# Mutating a nanobody against cofilin

Target, cofilin from Basidiomycota: MYRLDRKSKYIIYAISDDSKEIVVEKVSEAQSYDDFLEDLPSGSCRYAVYDFEYCAEETEGKRNKLCFFTWSPDDAKIKNKMVYAASKRALREALVGIALEIQGTDASEVAYQTVLEKALKR

Starting nanobody, numbered sequentially: EVQLVESGGGLVQPGGSLRLSCAASGGTPGGYFMGWFRQAPGKEREFVAAINPSGGSTAYADSVKGRFTISADNSKNTAYLQMNSLKPEDTAVYYCAKHDGDRDVDWGQGTLVTVSS

Predicted complex (target, then binder):
């Protein structure tokens, strides 16, 4: 299950406790970016896909870009960081339609404004 | 731009020892980890050991804990894996890995370790 359906806003993925597979930890319909950020834990890595909504200059409509997040907080353990880094490609290759990739080790790197700035660059 | 060269693989009898080396050239400071993964035929690549060369912190897979020791020589930009009490199930291609925090993992080409009588 690698695509958001029409009701989902984001998916959180984790690597299983035995480090053998990537699993869906959460699928959420929450519309607030802050709700998404609360699902990125301290001390533990995750991947995520988020349907990022923003306004482009000079359009009245909103735009969406699928964002792939690699969350690797500075206080995560070495094994956790290395296993997630090594497994990233397998998940990324299974995802279709990703427009932006965001790598975050702290809140500033995944902040709304940081992602917005990347979404607006061409 | 980061290049990793492994060495030290070979054929060894059960109970034997090998020492793997991974020399890195290029790369960026900070957020730096070096480590080893291995892949046996027909199996997925699995974590073996990692080290943060700056602080010396280490981690090991349960299957190798107490038998393998990872170390680093920062002056040579090199990580080592001392493998003692080798078992047939340790047979695999061993890959060096380097991770700079916010980049993809860089991989070496692999070195074959065969544990067989």
């Amino acid at each position: 299950m690698y695509r958001l359906d029409r009701k989902s806003k984001y998916i959180i993925y984790a690597i299983s406790d035995d480090s053998k597979e990537i699993v869906v930890e959460k699928v959420s319909e929450a519309q607030s970016y802050d709700d998404f950020l609360e699902d990125l834990p301290s001390g533990s890595c995750r991947y995520a896909v988020y349907d990022f909504e923003y306004c482009a200059e000079e359009t009245e409509g909103k735009r969406n870009k699928l964002c792939f997040f690699t969350w690797s907080p500075d206080d995560a353990k070495i094994k956790n960081k290395m296993v997630y880094a090594a497994s990233k490609r397998a998940l990324r290759e299974a995802l279709v339609g990703i427009a932006l990739e965001i790598q975050g080790t702290d809140a500033s790197e995944v902040a709304y404004q940081t992602v917005l700035e990347k979404a607006l660059k061409r | 731009e980061v290049q990793l060269v492994e060495s030290g693989g070979g054929l060894v009898q059960p109970g034997g020892s090998l020492r793997l080396s991974c020399a890195a050239s290029g790369g960026t400071p900070g957020g730096y980890f070096m480590g080893w993964f291995r892949q046996a035929p027909g199996k997925e690549r699995e974590f073996v050991a990692a080290i943060n060369p700056s602080g010396g912190s280490t981690a090991y897979a349960d299957s190798v804990k107490g038998r393998f020791t990872i170390s680093a020589d920062n002056s040579k930009n090199t990580a080592y894996l001392q493998m003692n009490s080798l078992k047939p199930e340790d047979t695999a291609v061993y890959y060096c890995a380097k991770h700079d925090g916010d980049r993809d993992v860089d991989w070496g080409q692999g070195t074959l370790v065969t544990v067989s009588s």

All structures and binding changes were predicted computationally, and none was measured in the lab.

1. With N52L+D104A, predicted binding deteriorated relative to the starting nanobody, which remained the working design. Binder N52 in CDR2 had only grazed target I78, whereas D104 in CDR3 had formed a salt bridge with target K88. The variant could not be placed reliably, so the missing charge pair was only a plausible cause.

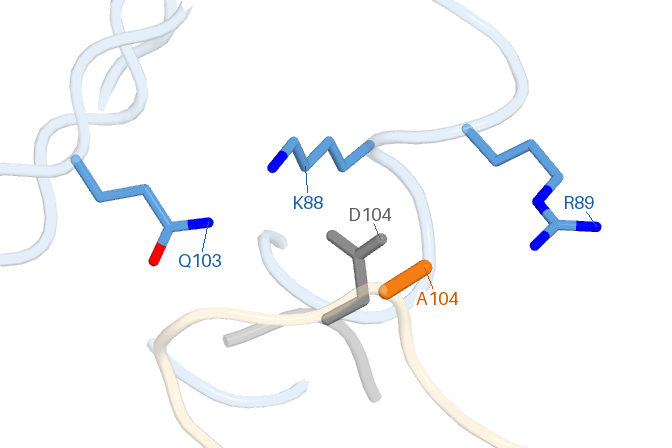
D104A beside target K88, R89 and Q103, with the old side chain gray, the new one orange and target residues blue. Here and below, any dashes link polar atoms that lie close in one sampled model; some don't hold up in repeat predictions, and the text doesn't count them.

2. Per the model, D104G+V105Y probably impaired recognition severely, leaving no dependable pose. Glycine again removed the acid facing target K88, and tyrosine may have been too bulky where valine had rested on target helix residues A85 and A86.

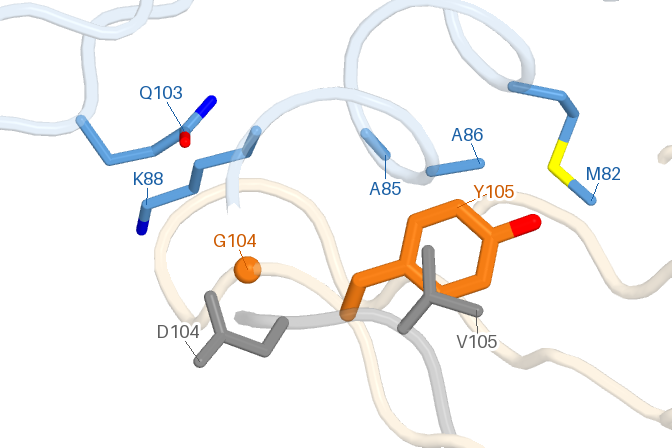
D104G+V105Y with target M82, A85, A86 and K88.

3. A50L+S57F+R103S was predicted to make the nanobody a far weaker binder. Binder A50 had sat against target I78 and M82, while S57 and R103 had been marginal contacts. Crowding in CDR2 seemed possible, but the complex was too uncertain to show it.

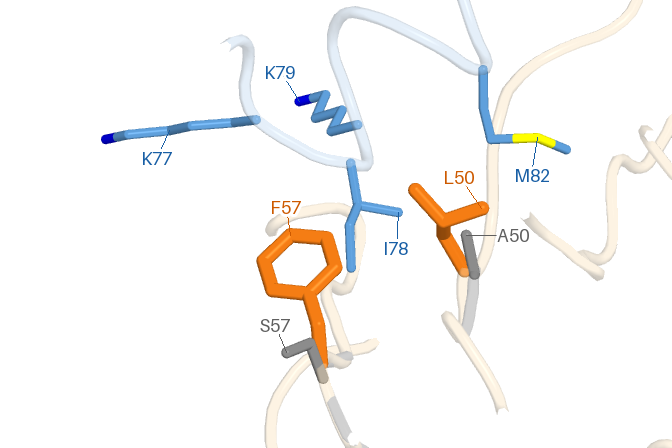
A50L+S57F overlaid on the earlier pose, near target I78, K79 and M82.

4. A50I+S57P+R103Q came out as affinity-reducing in the prediction, again without a trustworthy pose. Isoleucine added bulk beside target I78 and M82, and proline could have strained CDR2, but their effects could not be separated.

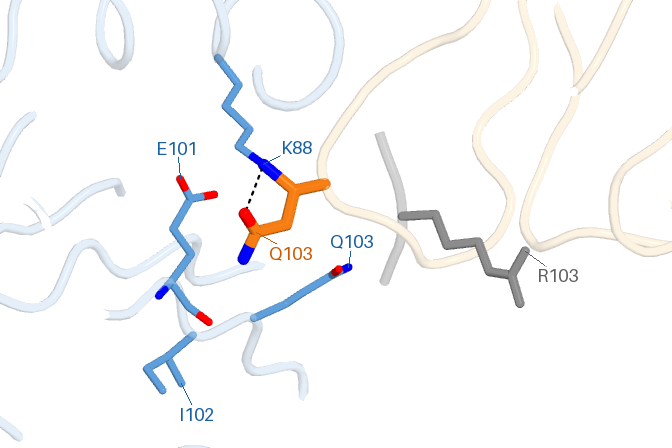
Binder R103Q with target K88, E101, I102 and Q103.

5. F33L+A59W was a large regression in computed binding. Binder F33 in CDR1 had lain against target I78, K81 and M82, and A59 in CDR2 against target K79. One side chain shrank while the other grew considerably, and with no reliable structure neither could be singled out.

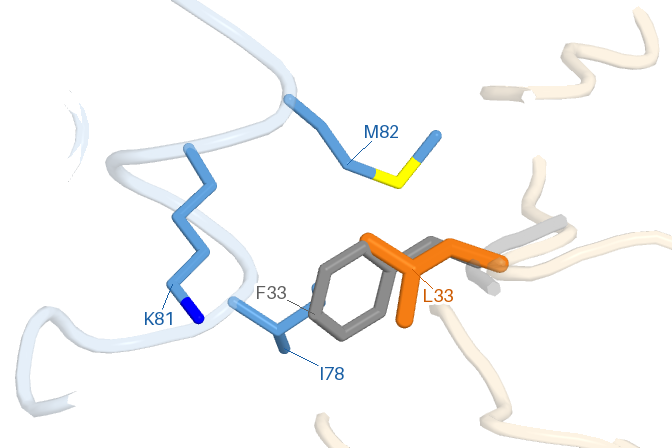
F33L with target I78, K81 and M82.

6. Predicted binding by the D102Y+R103L variant far surpassed that of the working design, which it replaced. Both charged CDR3 residues had merely brushed target Q103. Now Y102 lay against target Q103, T105 and E109, hydrogen-bonding to the last, and L103 nestled among target S72, K81, Y84 and A85. Binder H99 also reached target K81 and M82, and the binder's G101 backbone hydrogen-bonded to target S72. Together, the ring and the aliphatic chain apparently buried surface that the charged pair had left unused.

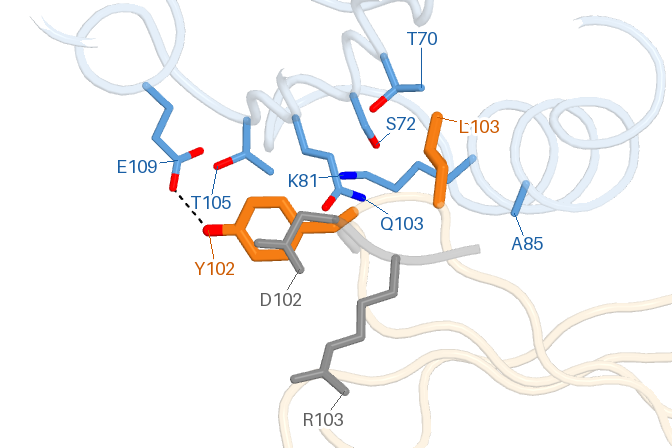
D102Y+R103L with target S72, K81, A85, Q103, T105 and E109, the old binder overlaid on the new pose.

7. With S57Q+L103E, modelled binding deteriorated sharply. Binder position 57 still only skimmed target I78, but E103 kept none of leucine's contacts, and the recent gains at binder H99 and G101 disappeared. A carboxylate was probably too costly to bury there, and a new salt bridge from binder D104 to target R89 did not compensate.

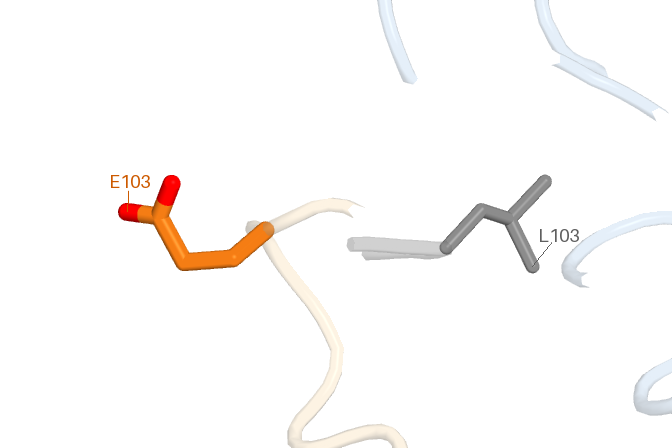
L103E, the old binder overlaid on the new pose, with no target residue near enough to draw.

8. The model suggested that I51N+L103S+D104L impaired recognition. Binder S103 hydrogen-bonded to target T70, K88 and Q103 but gave up leucine's packing, while L104 lost the salt bridge to target K88 and a hydrogen bond to target Q103. Binder position 51 stayed peripheral. The new polar contacts seemed worth less than what they replaced.

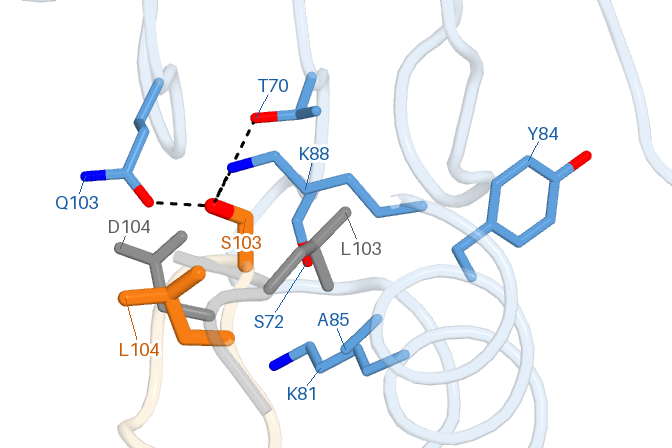
L103S+D104L with target T70, Y84, A85, K88 and Q103.

9. Y102P+L103I+D104Y was expected to render the nanobody much less potent at binding. No convincing complex emerged. The mutations removed both the tyrosine that reached target E109 and the acid paired with target K88, and proline beside a β-branched residue may also have reshaped CDR3.

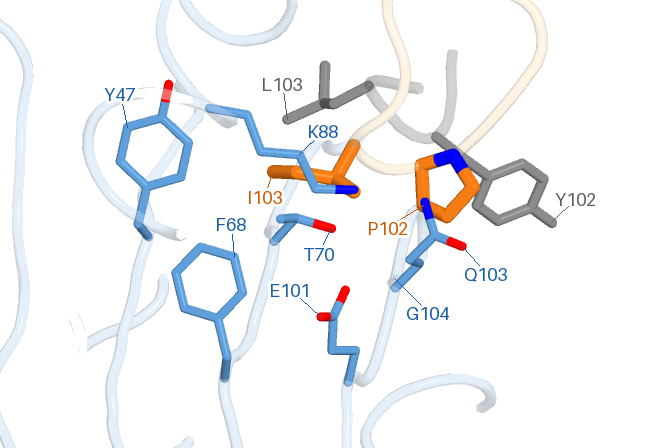
Y102P+L103I overlaid on the earlier pose, near target Y47, T70, K88 and Q103.

10. F33L+D104E was computed to be affinity-enhancing and became the working design. Binder F33 had by then contacted only target I78 and K81; leucine kept both and added M82. Binder E104 preserved the salt bridge to target K88 and the hydrogen bond to target Q103, and its longer chain also lay along K88. Either mutation could have carried the gain. The result also cast suspicion on A59W in variant 5, although the background differed.

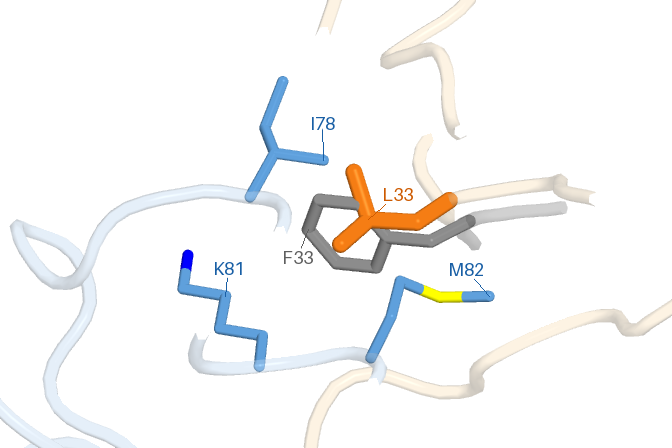
F33L beside target I78, K81 and M82.

11. P29S+G101D+V105L improved on the working design in predicted binding and was carried forward. Binder V105 had by then rested on target A85 alone, whereas leucine spanned M82, A85 and A86. The binder's L103 backbone gained a hydrogen bond to target K88, though binder H99 lost its packing. With S29 making no lasting contact and D101 hardly reaching target T105, leucine was the likeliest contributor, although it was not tested alone.

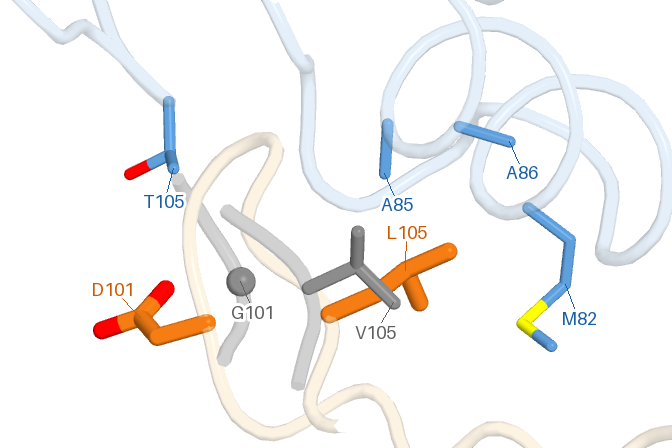
G101D+V105L with target M82, A85, A86 and T105.

12. Modelled binding by the G55S+Y102R+L105V variant trailed that of the working design. Binder R102 offered backbone hydrogen bonds to target K88 and Q103 in place of tyrosine's packing and its bond to target E109. Valine fell short of target M82, and binder L103 left target Y47, Y84 and A85. Position 55 stayed off the interface, so the CDR3 mutations were probably responsible.

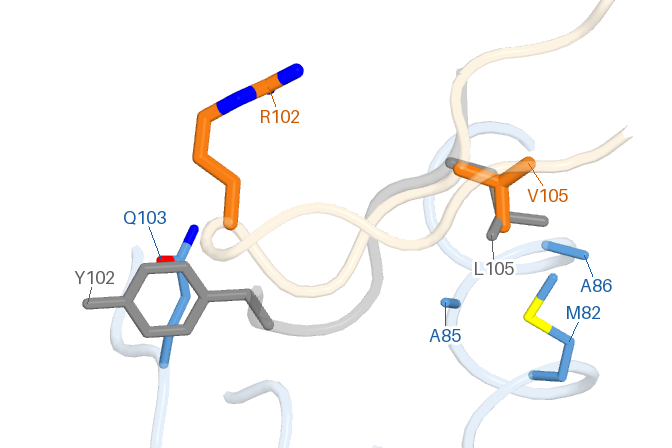
Y102R+L105V with target M82, A85, A86 and Q103, the old binder overlaid on the new pose.

13. With A50Y+Y102N, predicted binding fell steeply. Binder N102 made only a backbone hydrogen bond to target K88. Y50 touched target M82 as alanine had, but the binder's framework residues F37 and F47 lost target M82 and V83, respectively. Both the missing ring in CDR3 and the added one in CDR2 could have hurt.

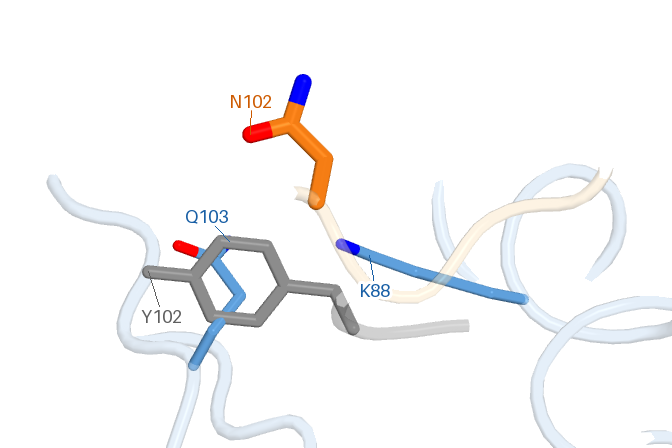
Y102N with target K88 and Q103, the old binder overlaid on the new pose.

14. According to the model, A50I+N52Q probably impaired recognition badly. Both new side chains gained packing against target I78, and I50 retained target M82. However, binder L33 lost target K81 and M82, and binder F47 also lost M82. Extra bulk in CDR2 appeared to hold its neighbours off the helix.

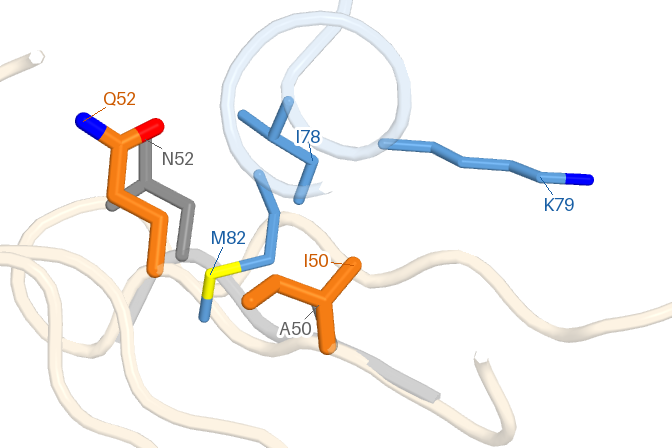
A50I+N52Q with target I78, K79 and M82.

15. T58N+L105K made the nanobody a far weaker binder in the prediction. Binder position 58 remained marginal, but lysine kept only target A86 of leucine's partners, and binder L103 lost target Y47, T70 and S72. A charge seemed ill suited to this nonpolar helix face, even though binder D106 gained a salt bridge to target R89.

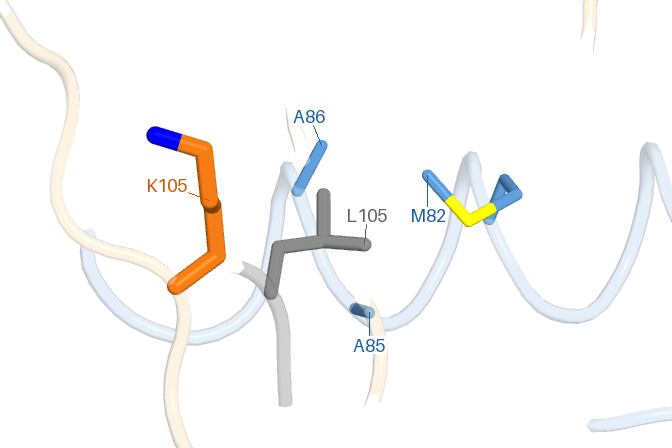
L105K with target M82, A85 and A86.

16. M34W+A59V was predicted to be affinity-reducing. Binder V59 met target I78 and K79 just as alanine had, and position 34 still scarcely reached target M82, so the mutated residues' own contacts did not explain the decline. Losses at binder A50 and L103 suggested an indirect shift.

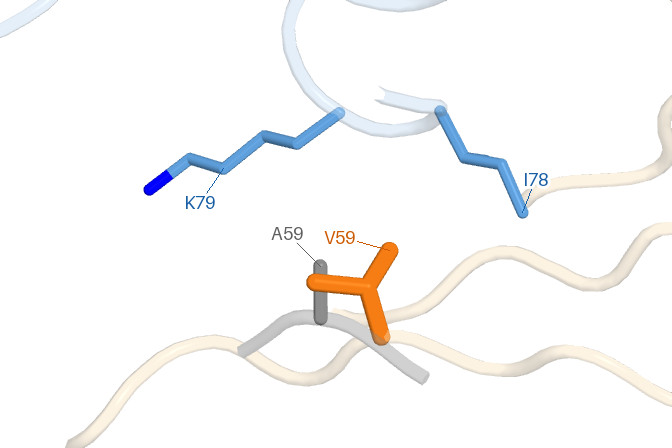
A59V with target I78 and K79.

17. A50L+S57D marked a large regression in modelled binding. Binder L50 reached target I78 and K79 as well as M82, while D57 stayed at the margin. As in variant 14, binder L33 and F47 lost their hold on target M82, strengthening the inference that a larger residue at 50 gained contacts at its neighbours' expense.

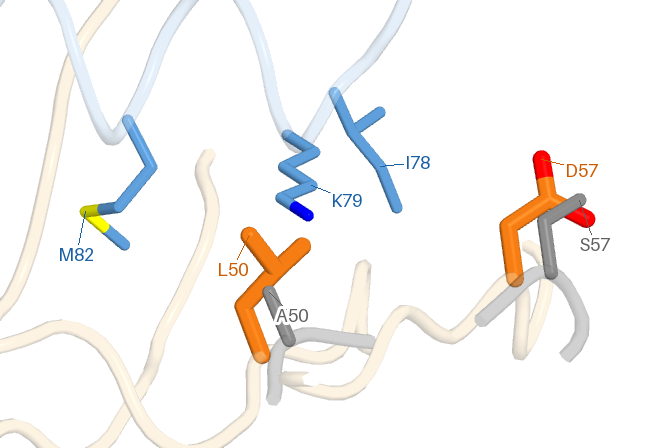
A50L+S57D with target I78, K79 and M82.

18. Computed binding by the G35E+Y102M variant lagged far behind that of the working design, and its pose was unresolved. Binder G35 had lain just within reach of target M82, so glutamate may have forced bulk and charge against a hydrophobic side chain. Methionine also lacked the ring and hydroxyl that Y102 had presented to target E109.

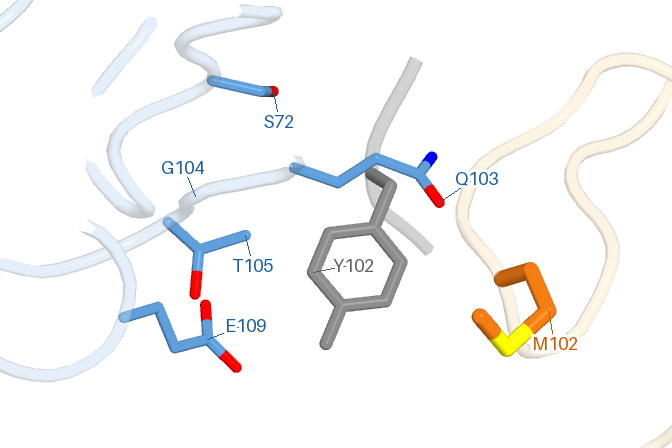
Y102M overlaid on the earlier pose, near target Q103, T105 and E109.

The best design was variant 11, which carried P29S+F33L+G101D+D102Y+R103L+D104E+V105L. Its interface was modelled with confidence, and it was predicted to bind far better than the starting nanobody.

Final sequence: EVQLVESGGGLVQPGGSLRLSCAASGGTSGGYLMGWFRQAPGKEREFVAAINPSGGSTAYADSVKGRFTISADNSKNTAYLQMNSLKPEDTAVYYCAKHDDYLELDWGQGTLVTVSS

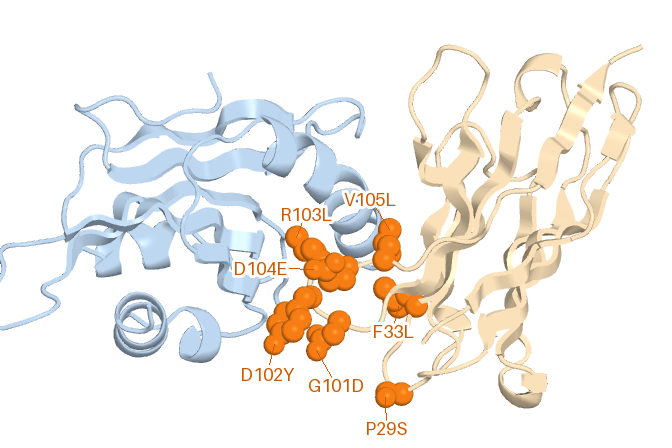
The final complex, with cofilin pale blue, the nanobody pale orange and side chains that differ from the start as orange spheres.

The predictions favored a nonpolar surface fitted to the target helix from I78 to A86, centred on M82. Binder L33 and L105 supplied it together with the framework aromatics F37, F47 and W107, while positions 50 and 59 did best as alanine. In CDR3, they favored tyrosine at 102 against target Q103, T105 and E109, leucine at 103 among target Y47, T70, S72, Y84 and A85, and an acid at 104 to pair with target K88.

Since mutations always came in combination, the lessons for single positions remained inferences. The predictions argued against enlarging binder 50 or 59, putting charge at 103 or 105, replacing Y102, or removing the acid at 104. New contacts did not improve predicted binding when they came at the cost of the main hydrophobic packing.